# Editing a minibinder against a thioredoxin-like protein

The starting design is a helical minibinder of 79 residues: GPSRLDRENFRLLLRYLYPGASPRARRRALRRFERLSPAQRREFRRLLRALVARPYSERADRRLRAFMRRNLLGPDFAQ

Its target is a thioredoxin-like protein from Neocallimastigaceae: MLATISTPLLKTTLPRLAVPFAINRLNFAQNFKRFNSSSRIFEATDDTFKKLISGPKDKKVLVDYYANWCGPCKMLAPIMKEIVDEDENKVLVKVNIDECRETAQEQKINSIPTVQLYINGVQKGEFVGARRKSLVEMFINEFSK

Predicted structure:
């Protein structure tokens, strides 16, 4: 129960950065089909990062670099989850830069949130900053091919 | 013809740039999008990549909107 305060703050602090109002549970539930995405969302470590971005084959691997103190990261996180929930061919790899210091340094992550797209271990593109779901979707589609 | 992903991106772009457009206006724009020449399609992709990479860039926004008005929008988007 130690994180209870964080959960209410997340509900009230995700306002219009995603452009639909504050993100609330009704908007998510009504507007999006859900897949079982728990097996496609991974929290990376410095030891697992390279394997995670290399597979699975031909899937779109979205890497979300974040920190627990980062407000815009908290606004982007549910958008990234929603996108992956909606498409079995997408995988989400979350990288906490405070816990994955080697990875963040090797990838030269200087601003958060940063999102990268990998397909078969090759970085296809990247963006910095929280943004609306439609912009994230356009990014993924455009840089996938 | 445009790929499925290209069509999806165009629909997302219409919603992003022109949220008040009618369904009729959107269908007409999509038909024009499907008839773009290869050169127009390459230009569209370049402009879209620039906007997606820098969504707050006035230049990227202005250039893509100009392309849209010139090639893809008609009086249906006068709202």
């Amino acid at each position: 129960m130690l994180a209870t305060i964080s959960t209410p703050l997340l509900k009230t602090t995700l306002p219009r950065l995603a452009v639909p109002f504050a993100i609330n549970r009704l908007n998510f539930a009504q507007n999006f089909k859900r897949f079982n995405s728990s097996s496609r969302i991974f929290e990376a470590t410095d030891d697992t990062f390279k394997k995670l971005i290399s597979g699975p084959k031909d899937k779109k691997v979205l890497v979300d670099y974040y920190a627990n103190w980062c407000g815009p990261c908290k606004m982007l996180a549910p958008i990234m989850k929603e996108i992956v929930d909606e498409d079995e061919n997408k995988v989400l790899v979350k990288v906490n830069i405070d816990e994955c210091r080697e990875t963040a340094q090797e990838q030269k992550i200087n601003s958060i949130p940063t999102v990268q797209l990998y397909i078969n271990g090759v970085q296809k593109g990247e963006f910095v900053g929280a943004r609306r779901k439609s912009l994230v979707e356009m990014f993924i589609n455009e840089f996938s091919k | 013809g445009p790929s499925r992903l290209d069509r999806e991106n165009f629909r997302l772009l219409l919603r992003y740039l022109y949220p008040g457009a009618s369904p009729r206006a959107r269908r007409r724009a999509l038909r024009r999008f499907e008839r773009l020449s290869p050169a127009q399609r390459r230009e569209f992709r370049r402009l879209l990549r620039a906007l997606v990479a820098r969504p707050y860039s006035e230049r990227a926004d202005r250039r893509l909107r100009a392309f849209m008005r010139r090639n893809l929008l008609g009086p249906d988007f006068a709202q």

All structures and binding effects described here are predicted by computer, and none is measured.

The binder sits against the target's C-terminal helix. From binder helix 1, Leu12, Leu13 and Tyr16 gather around target Met138, while Glu8 and Asn9 hydrogen-bond to target Asn141. From helix 3, Arg49 forms a salt bridge with target Glu142, and Val52 touches target Met138 and Phe139. Pro55, in the following loop, rests against target Arg131 and Leu135.

Each mutant is made from, and compared with, the best design so far, called the template. Edits always refer to the binder.

## 1. L5E and R15Q

How is predicted binding affected by L5E with R15Q? Very negatively.

In the template, Leu5 of helix 1 lies against target Asn141, and Arg15 has no lasting contact. The mutant cannot be placed reliably on the target. Both edits make the binder more negative, which may be unfavorable near target Glu142, but their effects cannot be separated.

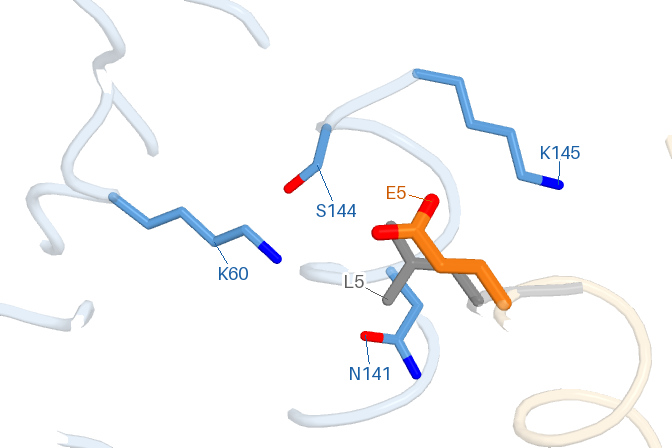
L5E near target Asn141, Ser144 and Lys145, with the old side chain gray, the new one orange and target residues blue. Dashes in these pictures mark polar contacts in a single prediction; only those that persist from model to model count as bonds in the text.

## 2. L48A

Is the effect of L48A on computed affinity positive, negative, or null? Strongly negative.

Leu48, in helix 3, only grazes target Met138 and Glu142, yet with alanine no dependable binding mode emerges. Such light contacts hardly explain the loss. The larger hydrophobic side chain may support the binder's own helical packing.

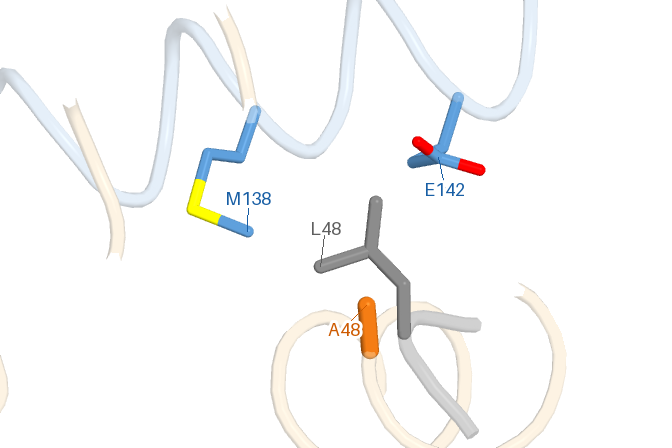
L48A beside target Met138 and Glu142.

## 3. L51I and L73P

Do L51I and L73P confer improved recognition in the model? No, recognition worsens greatly.

Neither Leu51 in helix 3 nor Leu73 in helix 4 holds a steady contact with the target, and the mutant's position is uncertain. Proline disrupts helices and isoleucine branches close to the backbone, so either edit could disturb the fold.

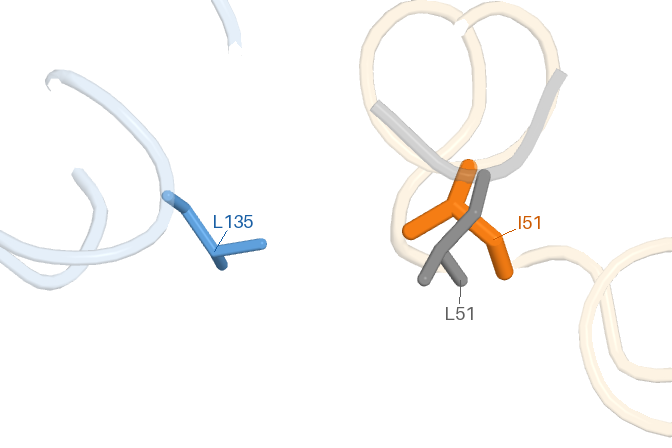
L51I near target Leu135, with the mutant overlaid on the template's pose.

## 4. L5R

Is binding predicted to get worse or better with L5R? Most likely neither.

Arg5 keeps the leucine's contact with target Asn141 and also reaches target Lys145, bringing like charges together. Binder Asn9 gains a hydrogen bond to target Glu142 but loses its bond to the Met138 backbone, and binder Glu8 releases Asn141. These changes appear to cancel, and the template stays.

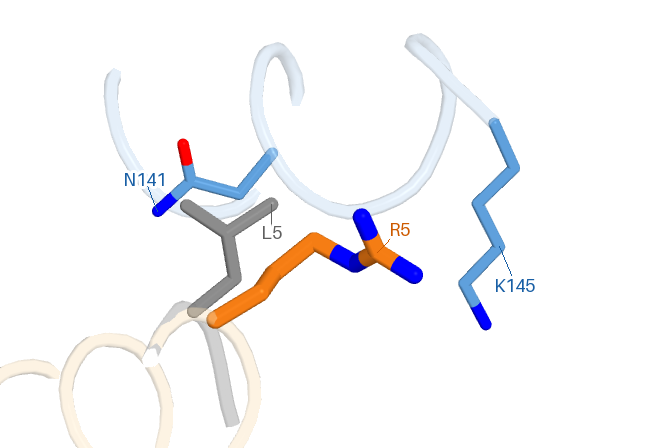
L5R by target Asn141 and Lys145, with the template overlaid on the new pose.

## 5. E8P

How does E8P affect modelled binding? Negatively.

Glu8 hydrogen-bonds to target Asn141, whereas proline merely brushes it. Neighboring Asn9 also loses its hold on target Met138, although binder Tyr16 gains a backbone hydrogen bond with target Arg132. Proline offers no polar side chain and probably distorts helix 1.

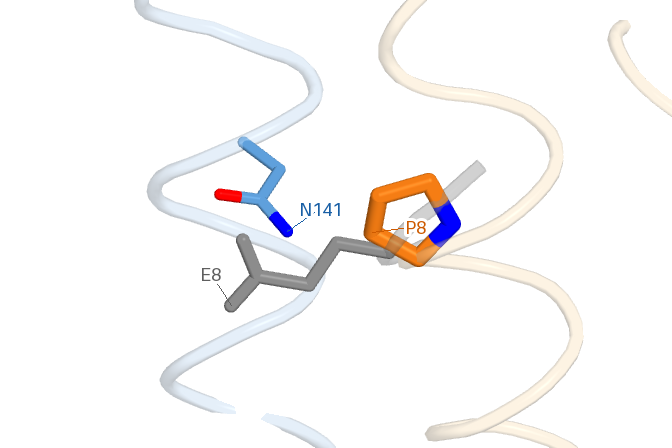
E8P beside target Asn141.

## 6. Y16F

Is the predicted effect of Y16F on affinity positive, negative, or null? Negative, by a wide margin.

Tyr16, in helix 1, nestles against target Arg132, Leu135 and Met138. Phenylalanine removes only the hydroxyl, yet the mutant finds no convincing placement. This suggests that the site needs a polar tip as well as a ring, though the template's contacts do not show why.

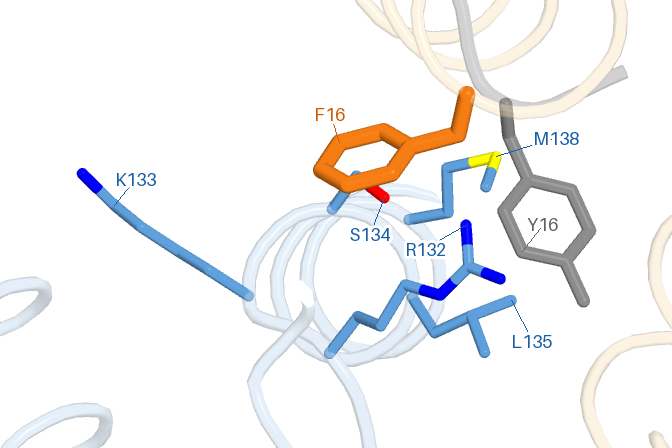
Y16F near target Arg132, Leu135 and Met138, overlaid on the template's pose.

## 7. E8L

Does E8L confer improved recognition of the target? No, predicted recognition worsens.

Leucine cannot make the hydrogen bond that Glu8 forms with target Asn141, and the model is unsure where the mutant sits. Since leucine suits helices well, this result and E8P together point to the lost polar group as a likely cause.

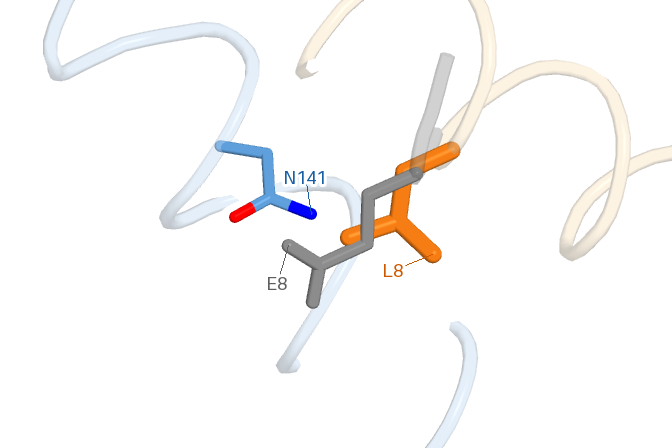
E8L beside target Asn141.

## 8. E8Q

Does computed binding get worse or better with E8Q? Better, most likely.

Gln8 hydrogen-bonds to target Asn141 just as Glu8 does, so the contacts alone do not explain the gain. Unlike proline and leucine, glutamine preserves the polar reach, and shedding the charge may help near a target helix carrying Glu137 and Glu142. E8Q enters the template.

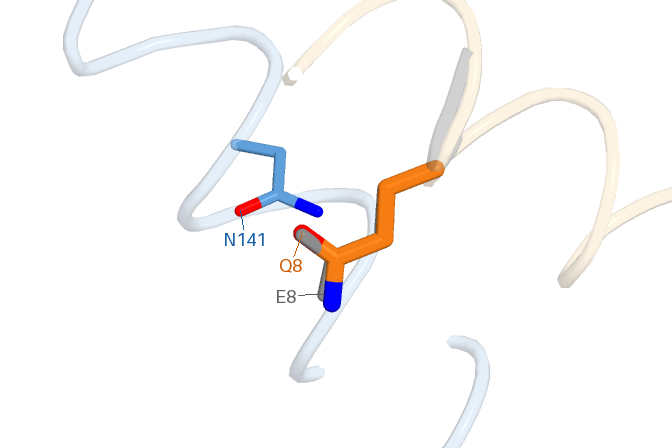
E8Q beside target Asn141.

## 9. D6N and L12Y

How is modelled binding affected by D6N with L12Y? It suffers badly.

In the template, Asp6 forms a salt bridge with target Lys145 while lying near the like-charged Glu142, and Leu12 rests against target Glu137 and Met138. The mutant has no trustworthy pose. Asparagine cannot keep the salt bridge and tyrosine may crowd the target helix, so either could be responsible.

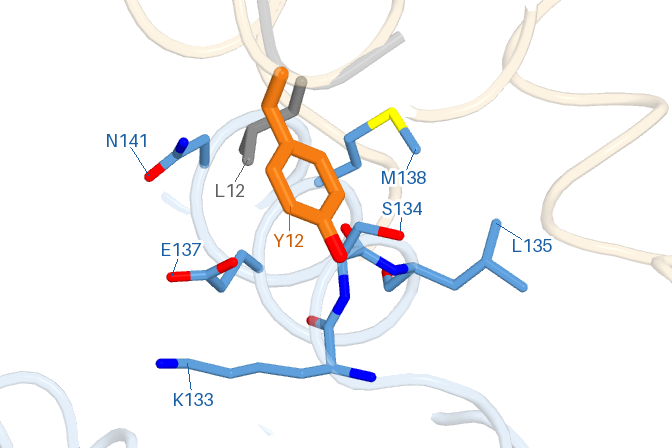
L12Y near target Glu137 and Met138, overlaid on the template's pose.

## 10. N9D

Is the effect of N9D on expected affinity positive, negative, or null? Sharply negative.

Asn9 fits against target Met138 and Asn141, hydrogen-bonding to the backbone of the former and to the latter. With aspartate, the complex is no longer modelled reliably. The shape is nearly the same, so the likely causes are the lost hydrogen-bond donor and a new negative charge near target Glu137 and Glu142.

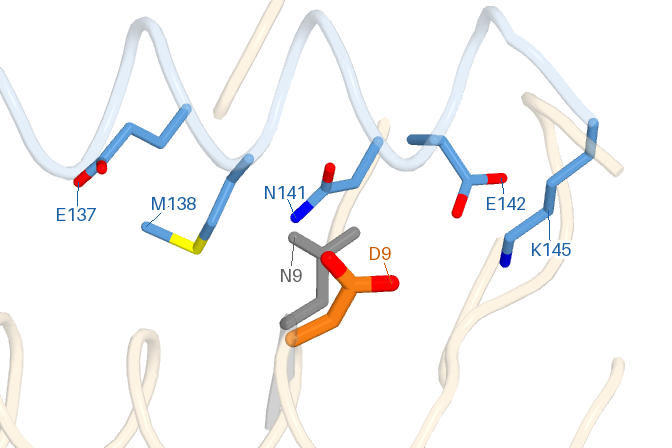
N9D among target Glu137, Met138, Asn141 and Glu142, overlaid on the template's pose.

## 11. P55D

Does P55D confer improved recognition in the model? Yes, recognition improves greatly.

Pro55 leans on target Arg131 and Leu135, while Asp55 only skims Val128 and Arg131. The new contacts arise elsewhere: binder Leu51 meets target Leu135, Val52 meets Met138, and Tyr16 gains a backbone hydrogen bond with Arg132. Binder Asn9 loses its bond to the Met138 backbone.

Removing the rigid proline may let the loop and helix 3 settle more closely. The negative charge may also suit Arg131, though no salt bridge appears. P55D joins E8Q in the template.

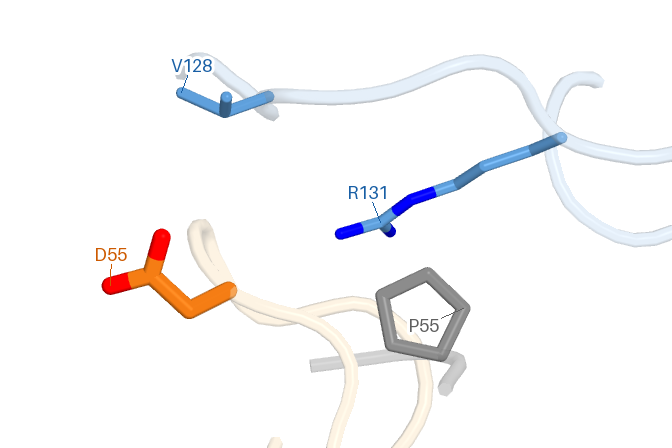
P55D near target Val128 and Arg131, with the earlier template overlaid on the new pose.

## 12. R54M

Is binding expected to get worse or better with R54M? Worse, most likely.

Arg54, in the loop, lies along a target strand. It touches Glu126 and Val128, forms a salt bridge with Glu126, pairs backbone to backbone with Val128, and makes a backbone hydrogen bond with Arg131. Met54 keeps the Arg131 bond but loses the side-chain contacts, and its backbone pairs with Glu126 instead.

Binder Tyr16 and Ala53 also lose their backbone bonds with target Arg132 and Arg131, respectively. Methionine seems to retain bulk without offering anything in return.

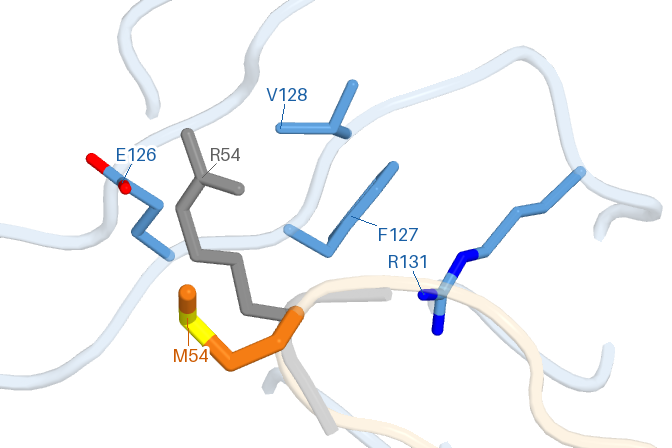
R54M alongside target Glu126, Phe127, Val128 and Arg131.

## 13. P2V

How is predicted binding affected by P2V? It isn't, really.

Neither proline nor valine at this N-terminal position engages the target. Contacts shuffle elsewhere: for example, binder Ala53 reaches target Phe143 while Val52 leaves Met138. Such shifts can evidently occur without a net benefit, and the template is unchanged.

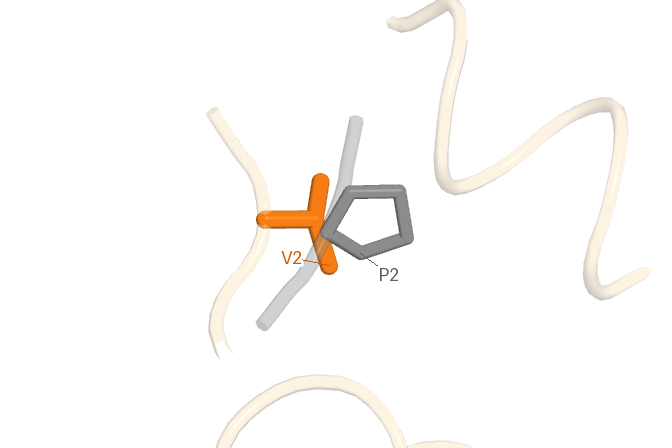
P2V, with no target residue close enough to be drawn.

## 14. N9E and A53L

Is the computed effect of N9E with A53L positive, negative, or null? Heavily negative.

In the template, Asn9 touches target Met138 and hydrogen-bonds to Asn141, while Ala53 in the loop makes a backbone hydrogen bond with target Arg131. The mutant adopts no clear binding mode. The result echoes N9D, again putting an acid near target glutamates, but the bulkier Leu53 could also contribute.

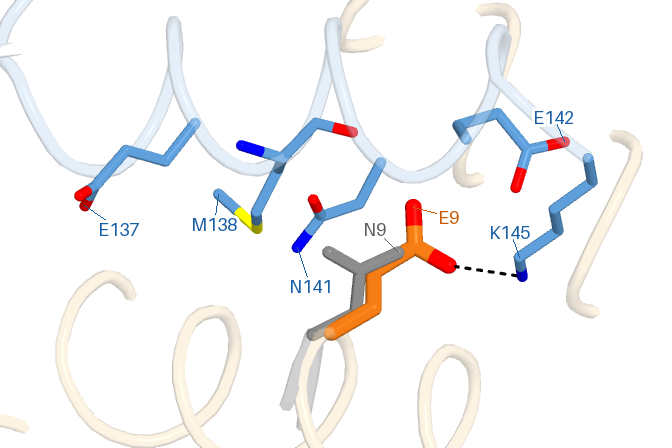
N9E among target Glu137, Met138, Asn141 and Glu142.

## 15. Y16W

Does Y16W confer improved recognition of the target? No, modelled recognition worsens.

Trp16 still lies against target Arg132, Leu135 and Met138, but the backbone hydrogen bond between Tyr16 and Arg132 is gone. Taken with Y16F, this suggests that aromatic bulk is not enough and that tyrosine's particular shape and hydroxyl suit the site.

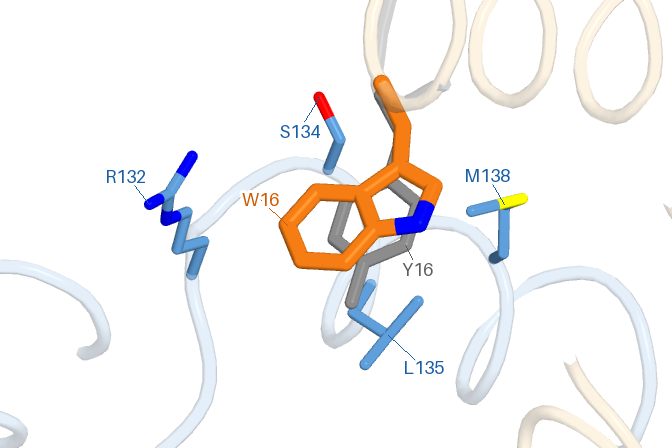
Y16W beside target Arg132, Ser134, Leu135 and Met138.

## 16. Y56F

Does predicted binding get worse or better with Y56F? Much worse, most likely.

Tyr56, in the loop, touches target Leu135. Phenylalanine should be able to do likewise, yet the mutant cannot be positioned with confidence. The contacts leave this unexplained, although the hydroxyl might help hold the binder's loop in shape.

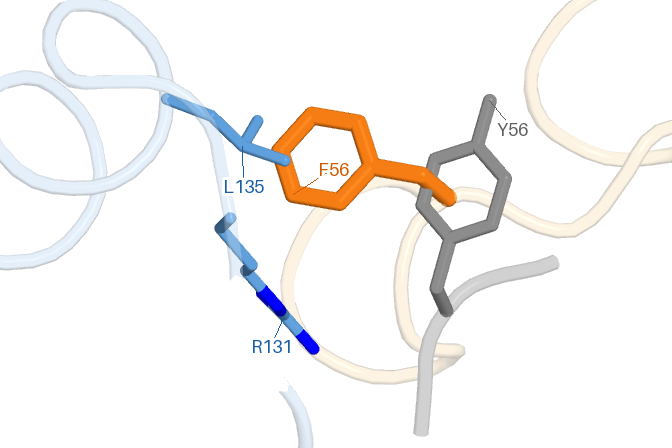
Y56F near target Arg131 and Leu135, overlaid on the template's pose.

## 17. R26K and R54G

How is computed binding affected by R26K with R54G? Positively.

Position 26, in helix 2, has no steady target contact with either side chain. Gly54 gives up the arginine's salt bridge to target Glu126, but its backbone pairs with both Glu126 and Val128 and keeps the bond with Arg131. Binder Asn9 regains the target Met138 backbone, and Ala53 trades its Arg131 bond for contact with Phe143. Val52 loses touch with target Met138 and Glu142.

Glycine's flexibility may allow a fit along the strand that methionine cannot achieve, making the salt bridge dispensable. Neither edit is tested alone, so the gain belongs to the pair, and both enter the template.

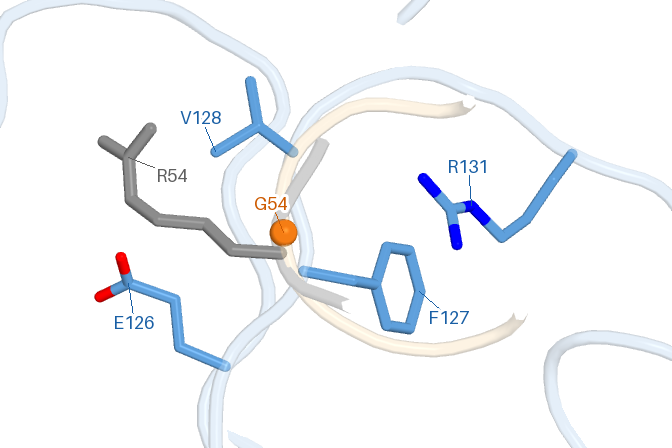
R54G alongside target Glu126, Phe127, Val128 and Arg131.

## 18. R49S and V52Y

Is the effect of R49S with V52Y on predicted affinity positive, negative, or null? Severely negative.

In helix 3 of the template, Arg49 lies against target Glu142 and Phe143 and forms a salt bridge with Glu142. Val52 touches target Phe139 and makes a backbone hydrogen bond with Arg131. The mutant's placement is unresolved. Serine cannot replace the salt bridge, and tyrosine may overfill the valine's space, but neither cause is isolated.

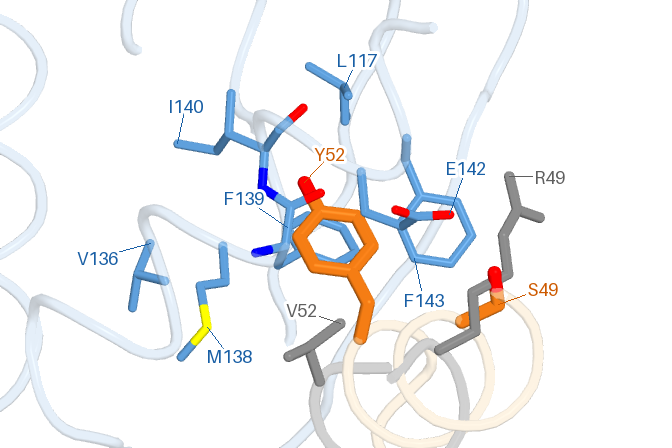
V52Y and R49S near target Met138, Phe139, Glu142 and Phe143, overlaid on the template's pose.

## The final design

The best design carries E8Q, R26K, R54G and P55D: GPSRLDRQNFRLLLRYLYPGASPRAKRRALRRFERLSPAQRREFRRLLRALVAGDYSERADRRLRAFMRRNLLGPDFAQ

It is predicted to bind far better than the start, with a confidently modelled interface. Neither Gln8 nor Asp55 is among its main contacts, so their benefit may be indirect.

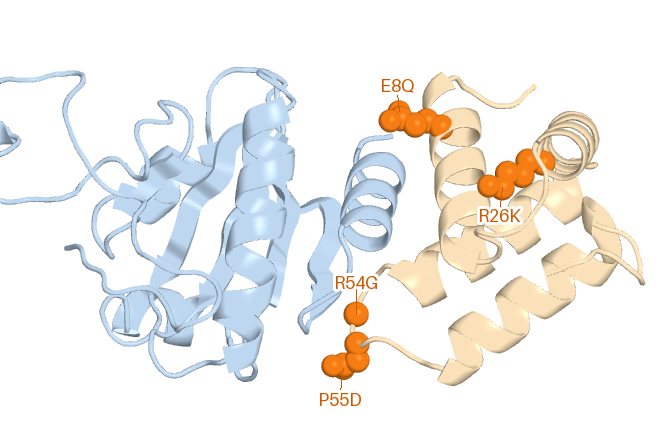
The final complex, with the target pale blue, the binder pale orange and side chains that differ from the start as orange spheres.

## What this target wants

The predictions favor hydrophobic cover over target Leu135, Met138, Phe139 and Phe143, supplied by binder Leu12, Leu13, Tyr16, Leu51, Val52 and Ala53. Tyrosine is preferred at positions 16 and 56, and leucine over alanine at 48.

Near target Asn141, they favor neutral amides, with glutamine at binder position 8 and asparagine at 9. Position 5 accepts leucine or arginine. Charge pairing completes this face, with binder Arg45 and Arg49 meeting target Glu142, and binder Asp6 meeting target Lys145.

In the loop, they favor aspartate over proline at 55, and a backbone at 54 that pairs with target Glu126 and Val128, as glycine does in the design that also carries Lys26.

The predictions argue against acids at position 9, proline or leucine at 8, methionine at 54, and replacing Tyr16 or Tyr56 with the other aromatics tried. Larger residues at 12, 52 and 53 are also suspect, though each is tested only alongside another edit.